Target, a Tol-pal system-associated acyl-CoA thioesterase from an unclassified Endozoicomonas: MTDTFSLPVRVYYEDTDAGGIVYHVNYLKFMERARTEYLRTTGYDHQKLLKEKKQLVVVDASVQFKNIAQLDDSLNVTVAVESMGKARMVFLQQCFREGLLICEGRFVVACLNSQSRKPTAITESLRNKLSPDSNSP

Starting minibinder, 75 residues: SVLERFFELFAGIARRPVEAEDGDARYRVTRRFRDEFGFDYEASAEVEFNAATGTRELTMSLRFLDAAAFDALDQ

Here is the predicted structure of the unmutated complex.
Amino acid sequence: MTDTFSLPVRVYYEDTDAGGIVYHVNYLKFMERARTEYLRTTGYDHQKLLKEKKQLVVVDASVQFKNIAQLDDSLNVTVAVESMGKARMVFLQQCFREGLLICEGRFVVACLNSQSRKPTAITESLRNKLSPDSNSP
Amino acid sequence: SVLERFFELFAGIARRPVEAEDGDARYRVTRRFRDEFGFDYEASAEVEFNAATGTRELTMSLRFLDAAAFDALDQ
């Protein structure tokens, strides 16, 4: 049993081409939503970060597509923090349909000062909540 | 967005039927974009056919061109 965060996503018409196949770019949107909801579990969202003059930006991404998904499919989009630096973190994300791997992505996300647009450190509180290490009581 | 249109243009490459004699062919296209925030990216789409396994894989990637500034901060 894993403690990996997962977001359920239903495929709607708007996600698909005329043949009912999910447009590849929309998996990136599903993965972004999943990262946003994962962030929310820590008590943060993008607006709270912005009030702290911080913005999270994807600075590197790679997504591999293994299988297709279709209209009305129910997908599970996972989020795991693979590594954490001072001003950036790496997310590993996978999209599953009932155990079948549909696609896998790695996203390097950096923290910016929203006014200067320069790299800035991830807040200690947020870093502690996003650490890949499981807390041991 | 410009990035979304770029990736959709290359998604069609991945949907093409596998042709005989593709071998270990690799098809890659790269383009630079500037997003609405003024950041410069390099976006790539790559399709690889592996004749030994009979599989075709699409990889889409995105690279922020000033990423070295963030690496320096992490040092």

The site had three parts. The binder's third strand paired with the target's strand from Val59 to Phe65. Its first helix lay against the target helix carrying Val25 and Lys29. Its second helix covered the target's Leu112, Pro119 and the stretch from Gly85 to Arg88. Every structure and binding effect described here was computed, and none was measured.

## Candidate 1

With Phe37Val and Phe64Glu, the binder was predicted to bind worse than the starting design. It could not be placed reliably on the target, so the new contacts were unknown. Binder Phe37 had hydrogen-bonded through its backbone to target Arg117, and Phe64 had paired with and rested against target Val59. A charge beside that valine may have been costly. The starting design remained the current lead.

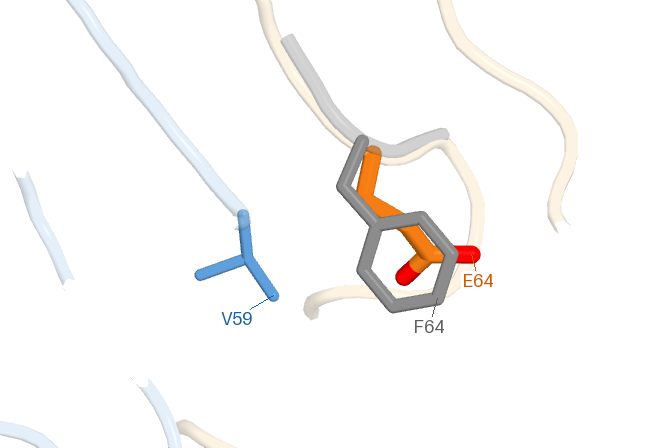
Phe64Glu beside target Val59, with the old side chain gray, the new one orange and target residues blue. Dashes in these pictures mark polar contacts in a single prediction; the text goes by what most predictions agree on, which may be fewer bonds.

## Candidate 2

Met60Phe with Phe64Leu was predicted to bind far more strongly than the current lead, and replaced it. Binder Met60 had leaned on target Phe65; the phenylalanine also reached Leu28 and Val63, keeping the backbone pairing with Val63. Leu64 preserved the old contacts with target Val59. Fuller hydrophobic burial at position 60 was the likelier cause, though the mutations were not tested separately.

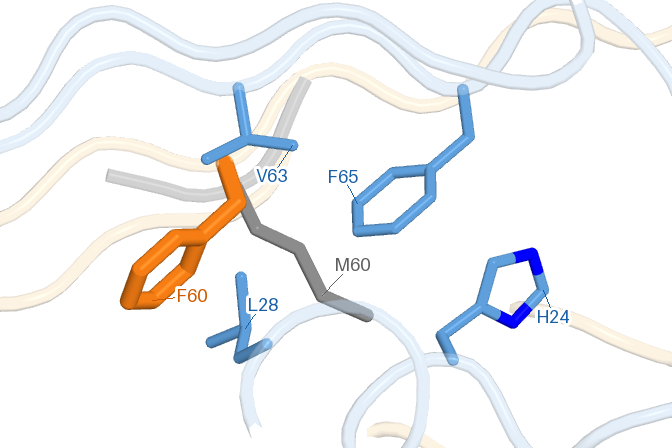
Met60Phe among target His24, Leu28, Val63 and Phe65.

## Candidate 3

Ile13Val with Phe39Tyr came out about level with the current lead in predicted binding, and was not kept. Neither residue at binder position 13 held a lasting contact. Tyr39 exchanged the phenylalanine's contact with target Leu112 for a hydrogen bond to the Arg117 backbone. Binder Glu4 and Arg15 lost their salt bridges to target Lys29 and Asp17, with no evident net cost.

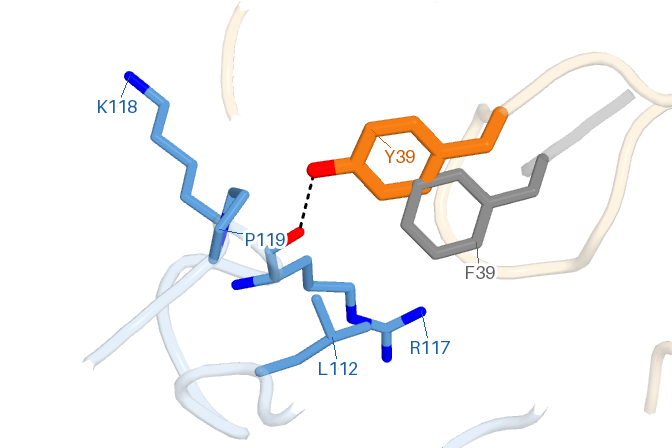
Phe39Tyr near target Leu112, Arg117, Lys118 and Pro119.

## Candidate 4

Next to the current lead, the Arg15Lys and Glu57Lys variant was predicted to bind worse, and it was dropped. Binder Lys15 failed to maintain the arginine's salt bridge with target Asp17. Glu57 had only grazed target Lys66, and Lys57 only grazed Phe65, but reversing the charge near a target lysine may have been unfavorable.

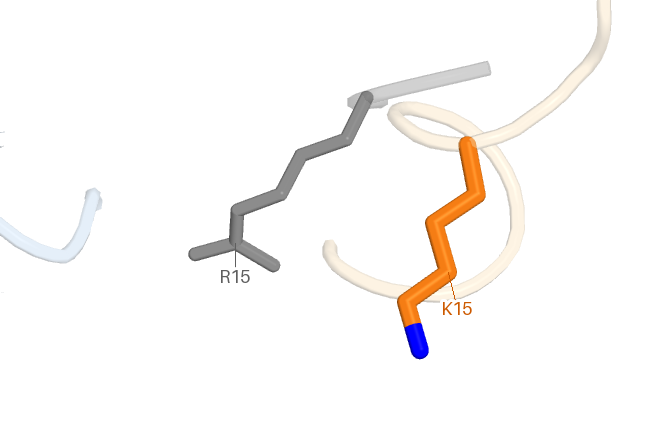
Arg15Lys, with the old binder overlaid on the new pose and no target residue near enough to draw.

## Candidate 5

The Phe60Tyr and Leu62Ile variant behaved as a weaker binder in the prediction and was set aside. Binder Tyr60 touched target His24 and Phe65 but lost the ring's contacts with Leu28 and Val63. Ile62 kept its backbone pairing with target Ala61 and made contact with Asp60 and Ala61. The added hydroxyl at position 60 probably sat poorly in a largely hydrophobic pocket.

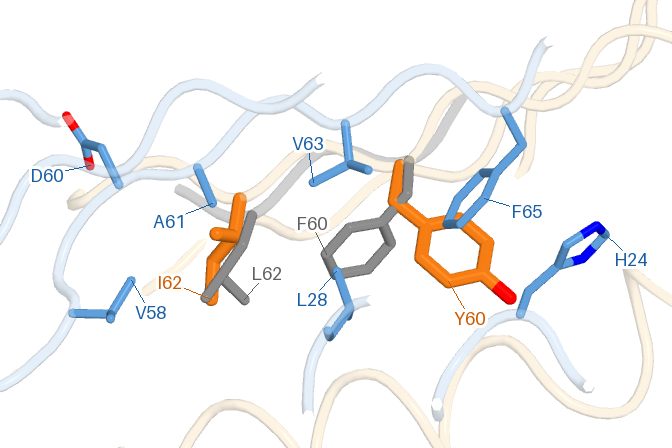
Phe60Tyr and Leu62Ile with target His24, Leu28, Val58, Ala61 and Phe65.

## Candidate 6

With Leu3Ile and Phe39Gln, the binder appeared in the model to bind less tightly, so the current lead stood. Binder Ile3 settled against target Leu28 and Val58, where leucine had only brushed Val25 and Leu28. Gln39 gave up target Leu112 and found no replacement, unlike the earlier tyrosine. Losing the ring may have outweighed the new contacts at position 3.

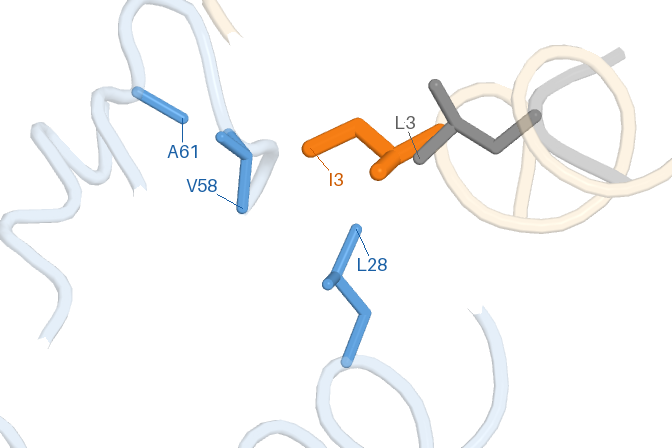
Leu3Ile beside target Leu28, Val58 and Ala61.

## Candidate 7

Phe7Arg, Phe39Tyr and Ala69Glu together improved predicted binding and gave a new current lead. Binder Arg7 lay along target Val25, Leu28 and Lys29, whereas phenylalanine had touched His24, Val25 and Leu28. Tyr39 again traded target Leu112 for the Arg117 backbone. Glu69 kept alanine's contact with target Pro119 and added a salt bridge to Lys118. That charge pair plausibly helped, as might binder Leu3 reaching target Val58 and Phe107.

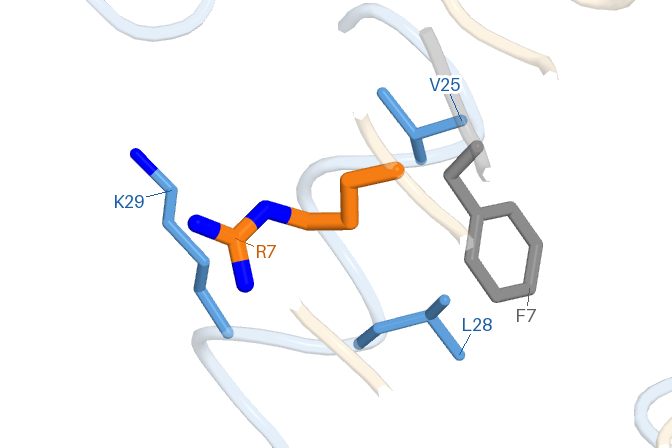
Phe7Arg beside target Val25, Leu28 and Lys29, with the old binder overlaid on the new pose.

## Candidate 8

Arg7Leu, Leu62Glu and Arg63Ile gave weaker predicted binding than the current lead and were discarded. Binder Leu7 retained only target Val25, apparently too short to span Leu28 and Lys29, and Leu3 lost target Val58 and Phe107. Binder positions 62 and 63 kept their previous contacts, although Glu62 brought a negative charge near target Asp60.

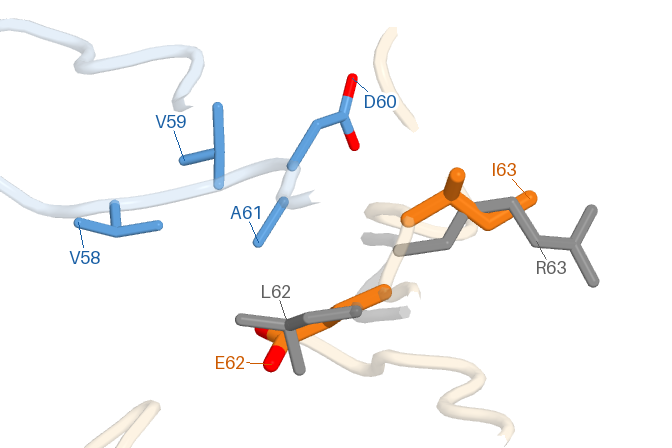
Leu62Glu and Arg63Ile opposite target Val58, Val59, Asp60 and Ala61.

## Candidate 9

Arg7Tyr with Asp74Phe ranked below the current lead in predicted binding and was not kept. Binder Tyr7 left target Val25 but stayed against Leu28 and Lys29, hydrogen-bonding to their backbones and to Glu32. Binder Asp74 had hydrogen-bonded to the target backbone at Lys86 and Ala87 and formed a salt bridge with Arg88. Phenylalanine merely skimmed Arg88, making this the more likely source of the decline.

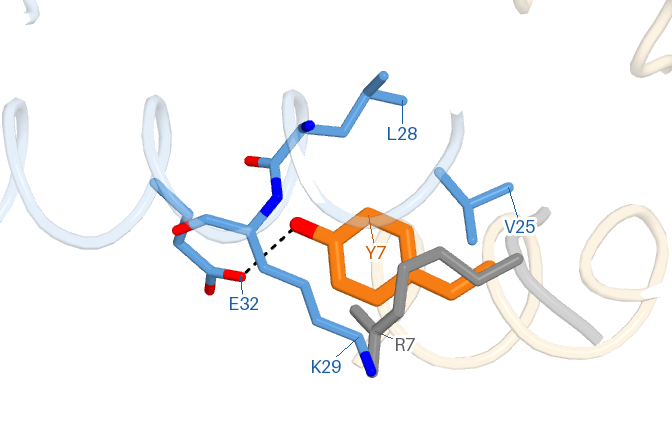
Arg7Tyr with target Val25, Leu28, Lys29 and Glu32.

## Candidate 10

Next to the current lead, the variant with Leu3Met, Tyr27Leu, Glu48Val and Ser61Glu was predicted to bind better, and it took over. Binder Met3 touched target Val58 and Phe107, just as leucine had. Positions 27 and 48 stayed off the interface, and position 61 remained at the fringe of target Ala61 and Ser62. The contacts did not explain the gain.

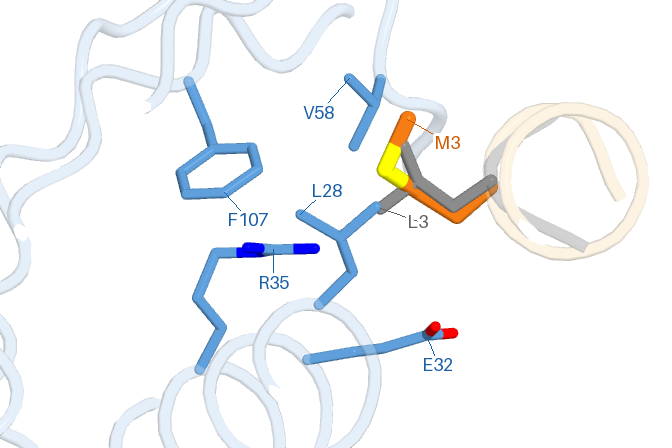
Leu3Met among target Leu28, Glu32, Arg35, Val58 and Phe107.

## Candidate 11

The Arg15Lys and Phe60Asn variant behaved as a far weaker binder in the prediction and was dropped. Binder Asn60 kept the backbone pairing with target Val63 and the contact with Phe65, but lost His24, Val25 and Leu28. Binder Arg15 had only lightly touched target Asp17 and Tyr23, so its loss probably mattered less than leaving a small polar group in the hydrophobic pocket.

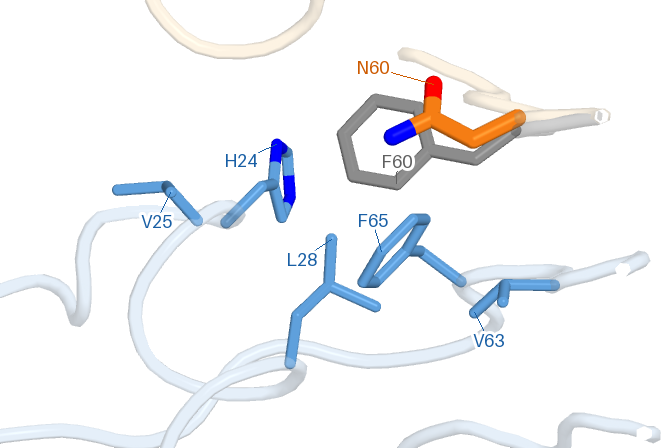
Phe60Asn among target His24, Val25, Leu28, Val63 and Phe65.

## Candidate 12

With Tyr41Val, Glu69Gln and Asp74Tyr, the binder appeared in the model to bind much less tightly, and the current lead stayed. Binder Val41 no longer reached target Val59, and Gln69 lost target Lys118 and Pro119. Tyr74 rested on target Arg88 without aspartate's salt bridge or its hydrogen bonds to Lys86 and Ala87. Removing two acids facing basic residues likely contributed, but all three mutations cost contacts.

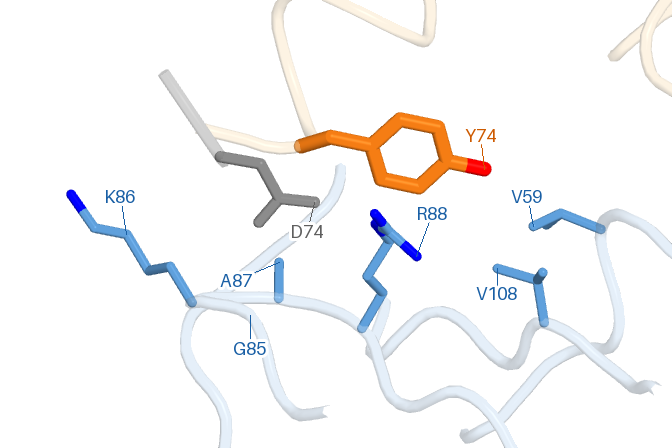
Asp74Tyr near target Gly85, Lys86, Ala87 and Arg88.

## Candidate 13

Arg15Phe with Leu73Ala improved predicted binding and became the current lead. Binder Phe15 replaced faint contacts with target Asp17 and Tyr23 with a backbone hydrogen bond to His24, and neighboring Ile13 also bonded to His24, backbone to backbone. Ala73 kept target Pro119 while giving up Ala87 and Thr120. A better-seated binder loop may have explained the gain, since the phenylalanine ring itself showed no contact.

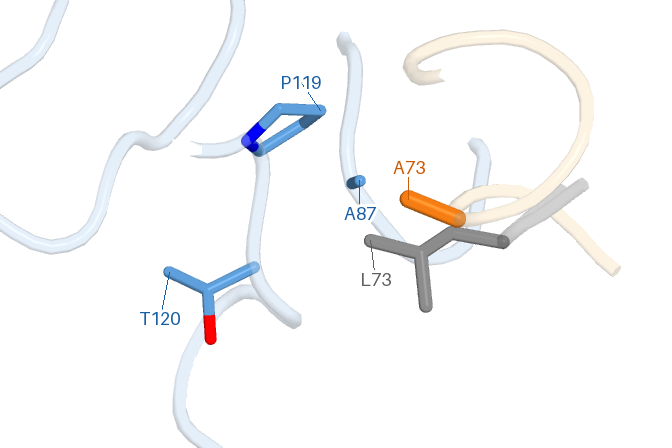
Leu73Ala beside target Ala87, Pro119 and Thr120.

## Candidate 14

Phe6Tyr, Ala14Ser, Ala73Thr and Asp74Asn gave far weaker predicted binding than the current lead and were discarded. Binder Tyr6 and Thr73 kept their respective contacts with target Leu28 and Pro119. Ser14 lost target Asp17, Ile21 and Tyr23, and Asn74 lost every contact with target Lys86, Ala87 and Arg88. Asparagine is about the size of aspartate, which suggested that charge mattered there, though the loop's losses could have shared the blame.

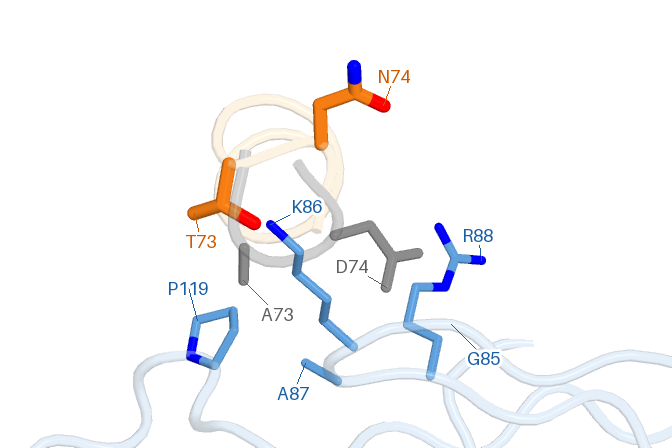
Asp74Asn and Ala73Thr with target Gly85, Lys86, Ala87, Arg88 and Pro119.

## Candidate 15

Arg34Lys with Arg56Phe ranked below the current lead in predicted binding and was set aside. Neither binder position had a lasting target contact before or after. Binder Glu57, next to the new phenylalanine, lost its salt bridge to target Lys66, but the contacts offered little other explanation.

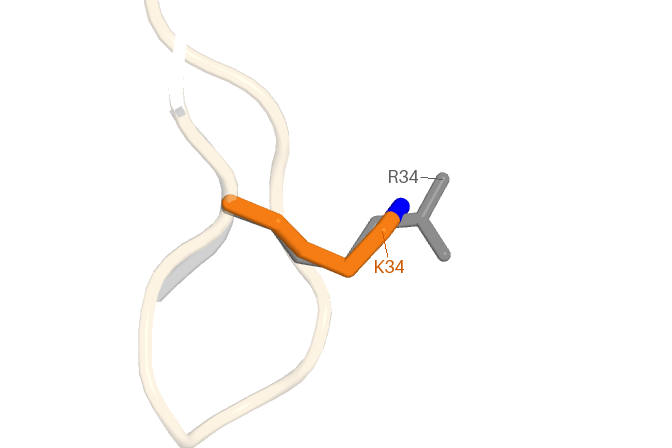
Arg34Lys, with no target residue near enough to draw.

## Candidate 16

Next to the current lead, the Arg5Gly, Ile13Val and Arg56Phe variant was predicted to bind worse, and it was not kept. Binder positions 5 and 56 stayed off the interface. Val13 lost the backbone bond to target His24, which had been absent when this mutation was first tried. Binder Arg7 lost target Leu28, Lys29 and a salt bridge to Glu32, perhaps because glycine loosened the first helix.

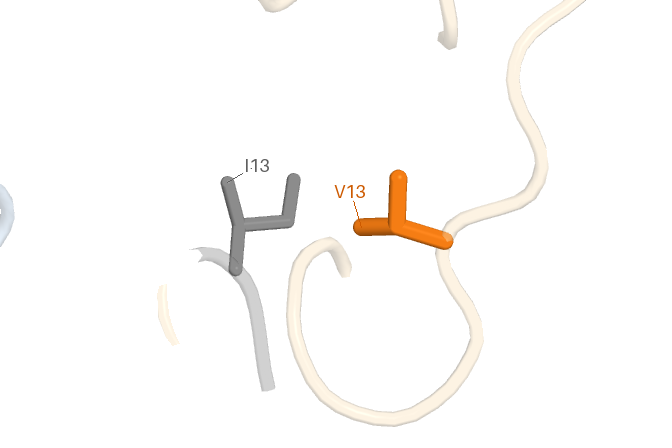
Ile13Val, with the old binder overlaid on the new pose and no target residue near enough to draw.

## Candidate 17

The variant with Arg16Lys, Phe37Asn, Glu57His and Phe70Ala behaved as a far weaker binder in the prediction and was dropped. Binder Lys16 lost target Ile21 and Ile68. Asn37 exchanged contacts with target Gln55, Leu112 and Arg117 for a backbone hydrogen bond to Arg117. His57 touched target Gln64 instead of pairing with Lys66. Ala70 vacated the target patch of Val59, Arg88, Ala110, Leu112 and Pro119. Stripping two rings from the interface probably accounted for much of the drop.

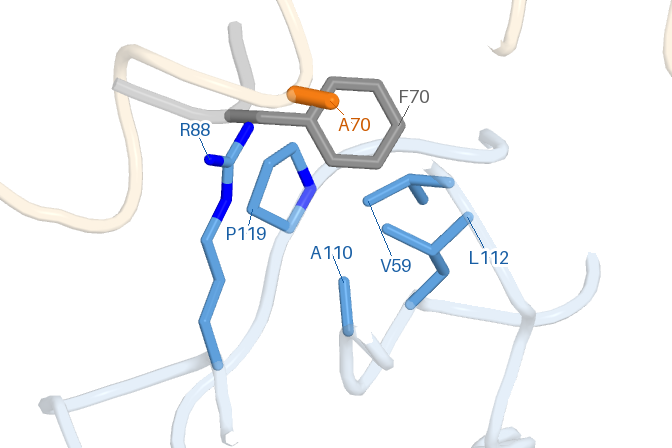
Phe70Ala with target Val59, Arg88, Ala110, Leu112 and Pro119.

## The final design

Candidate 13 was the best overall, with a confidently modelled interface and far better predicted binding than the start. It carried Leu3Met, Phe7Arg, Arg15Phe, Tyr27Leu, Phe39Tyr, Glu48Val, Met60Phe, Ser61Glu, Phe64Leu, Ala69Glu and Leu73Ala.

Final sequence: SVMERFRELFAGIAFRPVEAEDGDARLRVTRRFRDEFGYDYEASAEVVFNAATGTRELTFELRLLDAAEFDAADQ

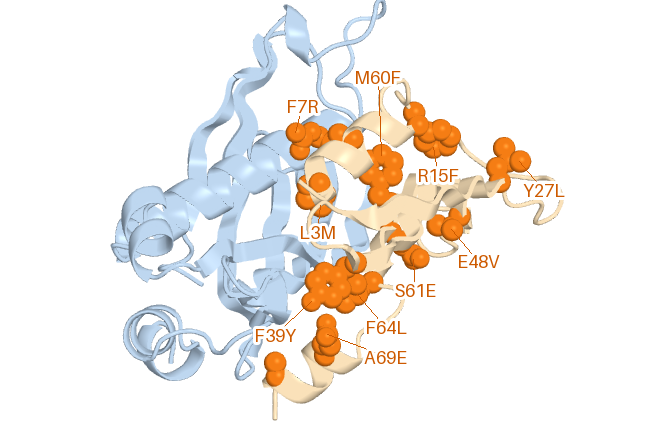
The final complex, with the target pale blue, the binder pale orange and side chains that differ from the start as orange spheres.

## What the target wants

Mutations always came in groups, so each preference was an inference. The predictions favored a binder strand paired through positions 58, 60, 62 and 64 with target Phe65, Val63, Ala61 and Val59. Binder position 60 did best as phenylalanine, reaching the pocket around target Leu28 and Phe65, while position 64 suited a hydrophobic residue such as leucine.

On the binder's second helix, they favored Phe70 over the target's Leu112 patch, flanked by acids: Glu69 for target Lys118 and Asp74 for target Arg88. Alanine sufficed at position 73. Nearby, aromatic residues at binder positions 37, 39 and 41 met target Leu112, Arg117 and Val59.

On the binder's first helix, they favored hydrophobic residues at positions 3 and 6 against target Leu28, and a long arginine at position 7 that could reach target Glu32. The following loop did best with Ala14 near target Ile21 and its backbone bonded to target His24.

The predictions argued against polar groups at binder positions 60 and 64, against shrinking the interface rings, and against giving up the acids at 57, 69 and 74. Every candidate that replaced Asp74 was predicted to bind worse.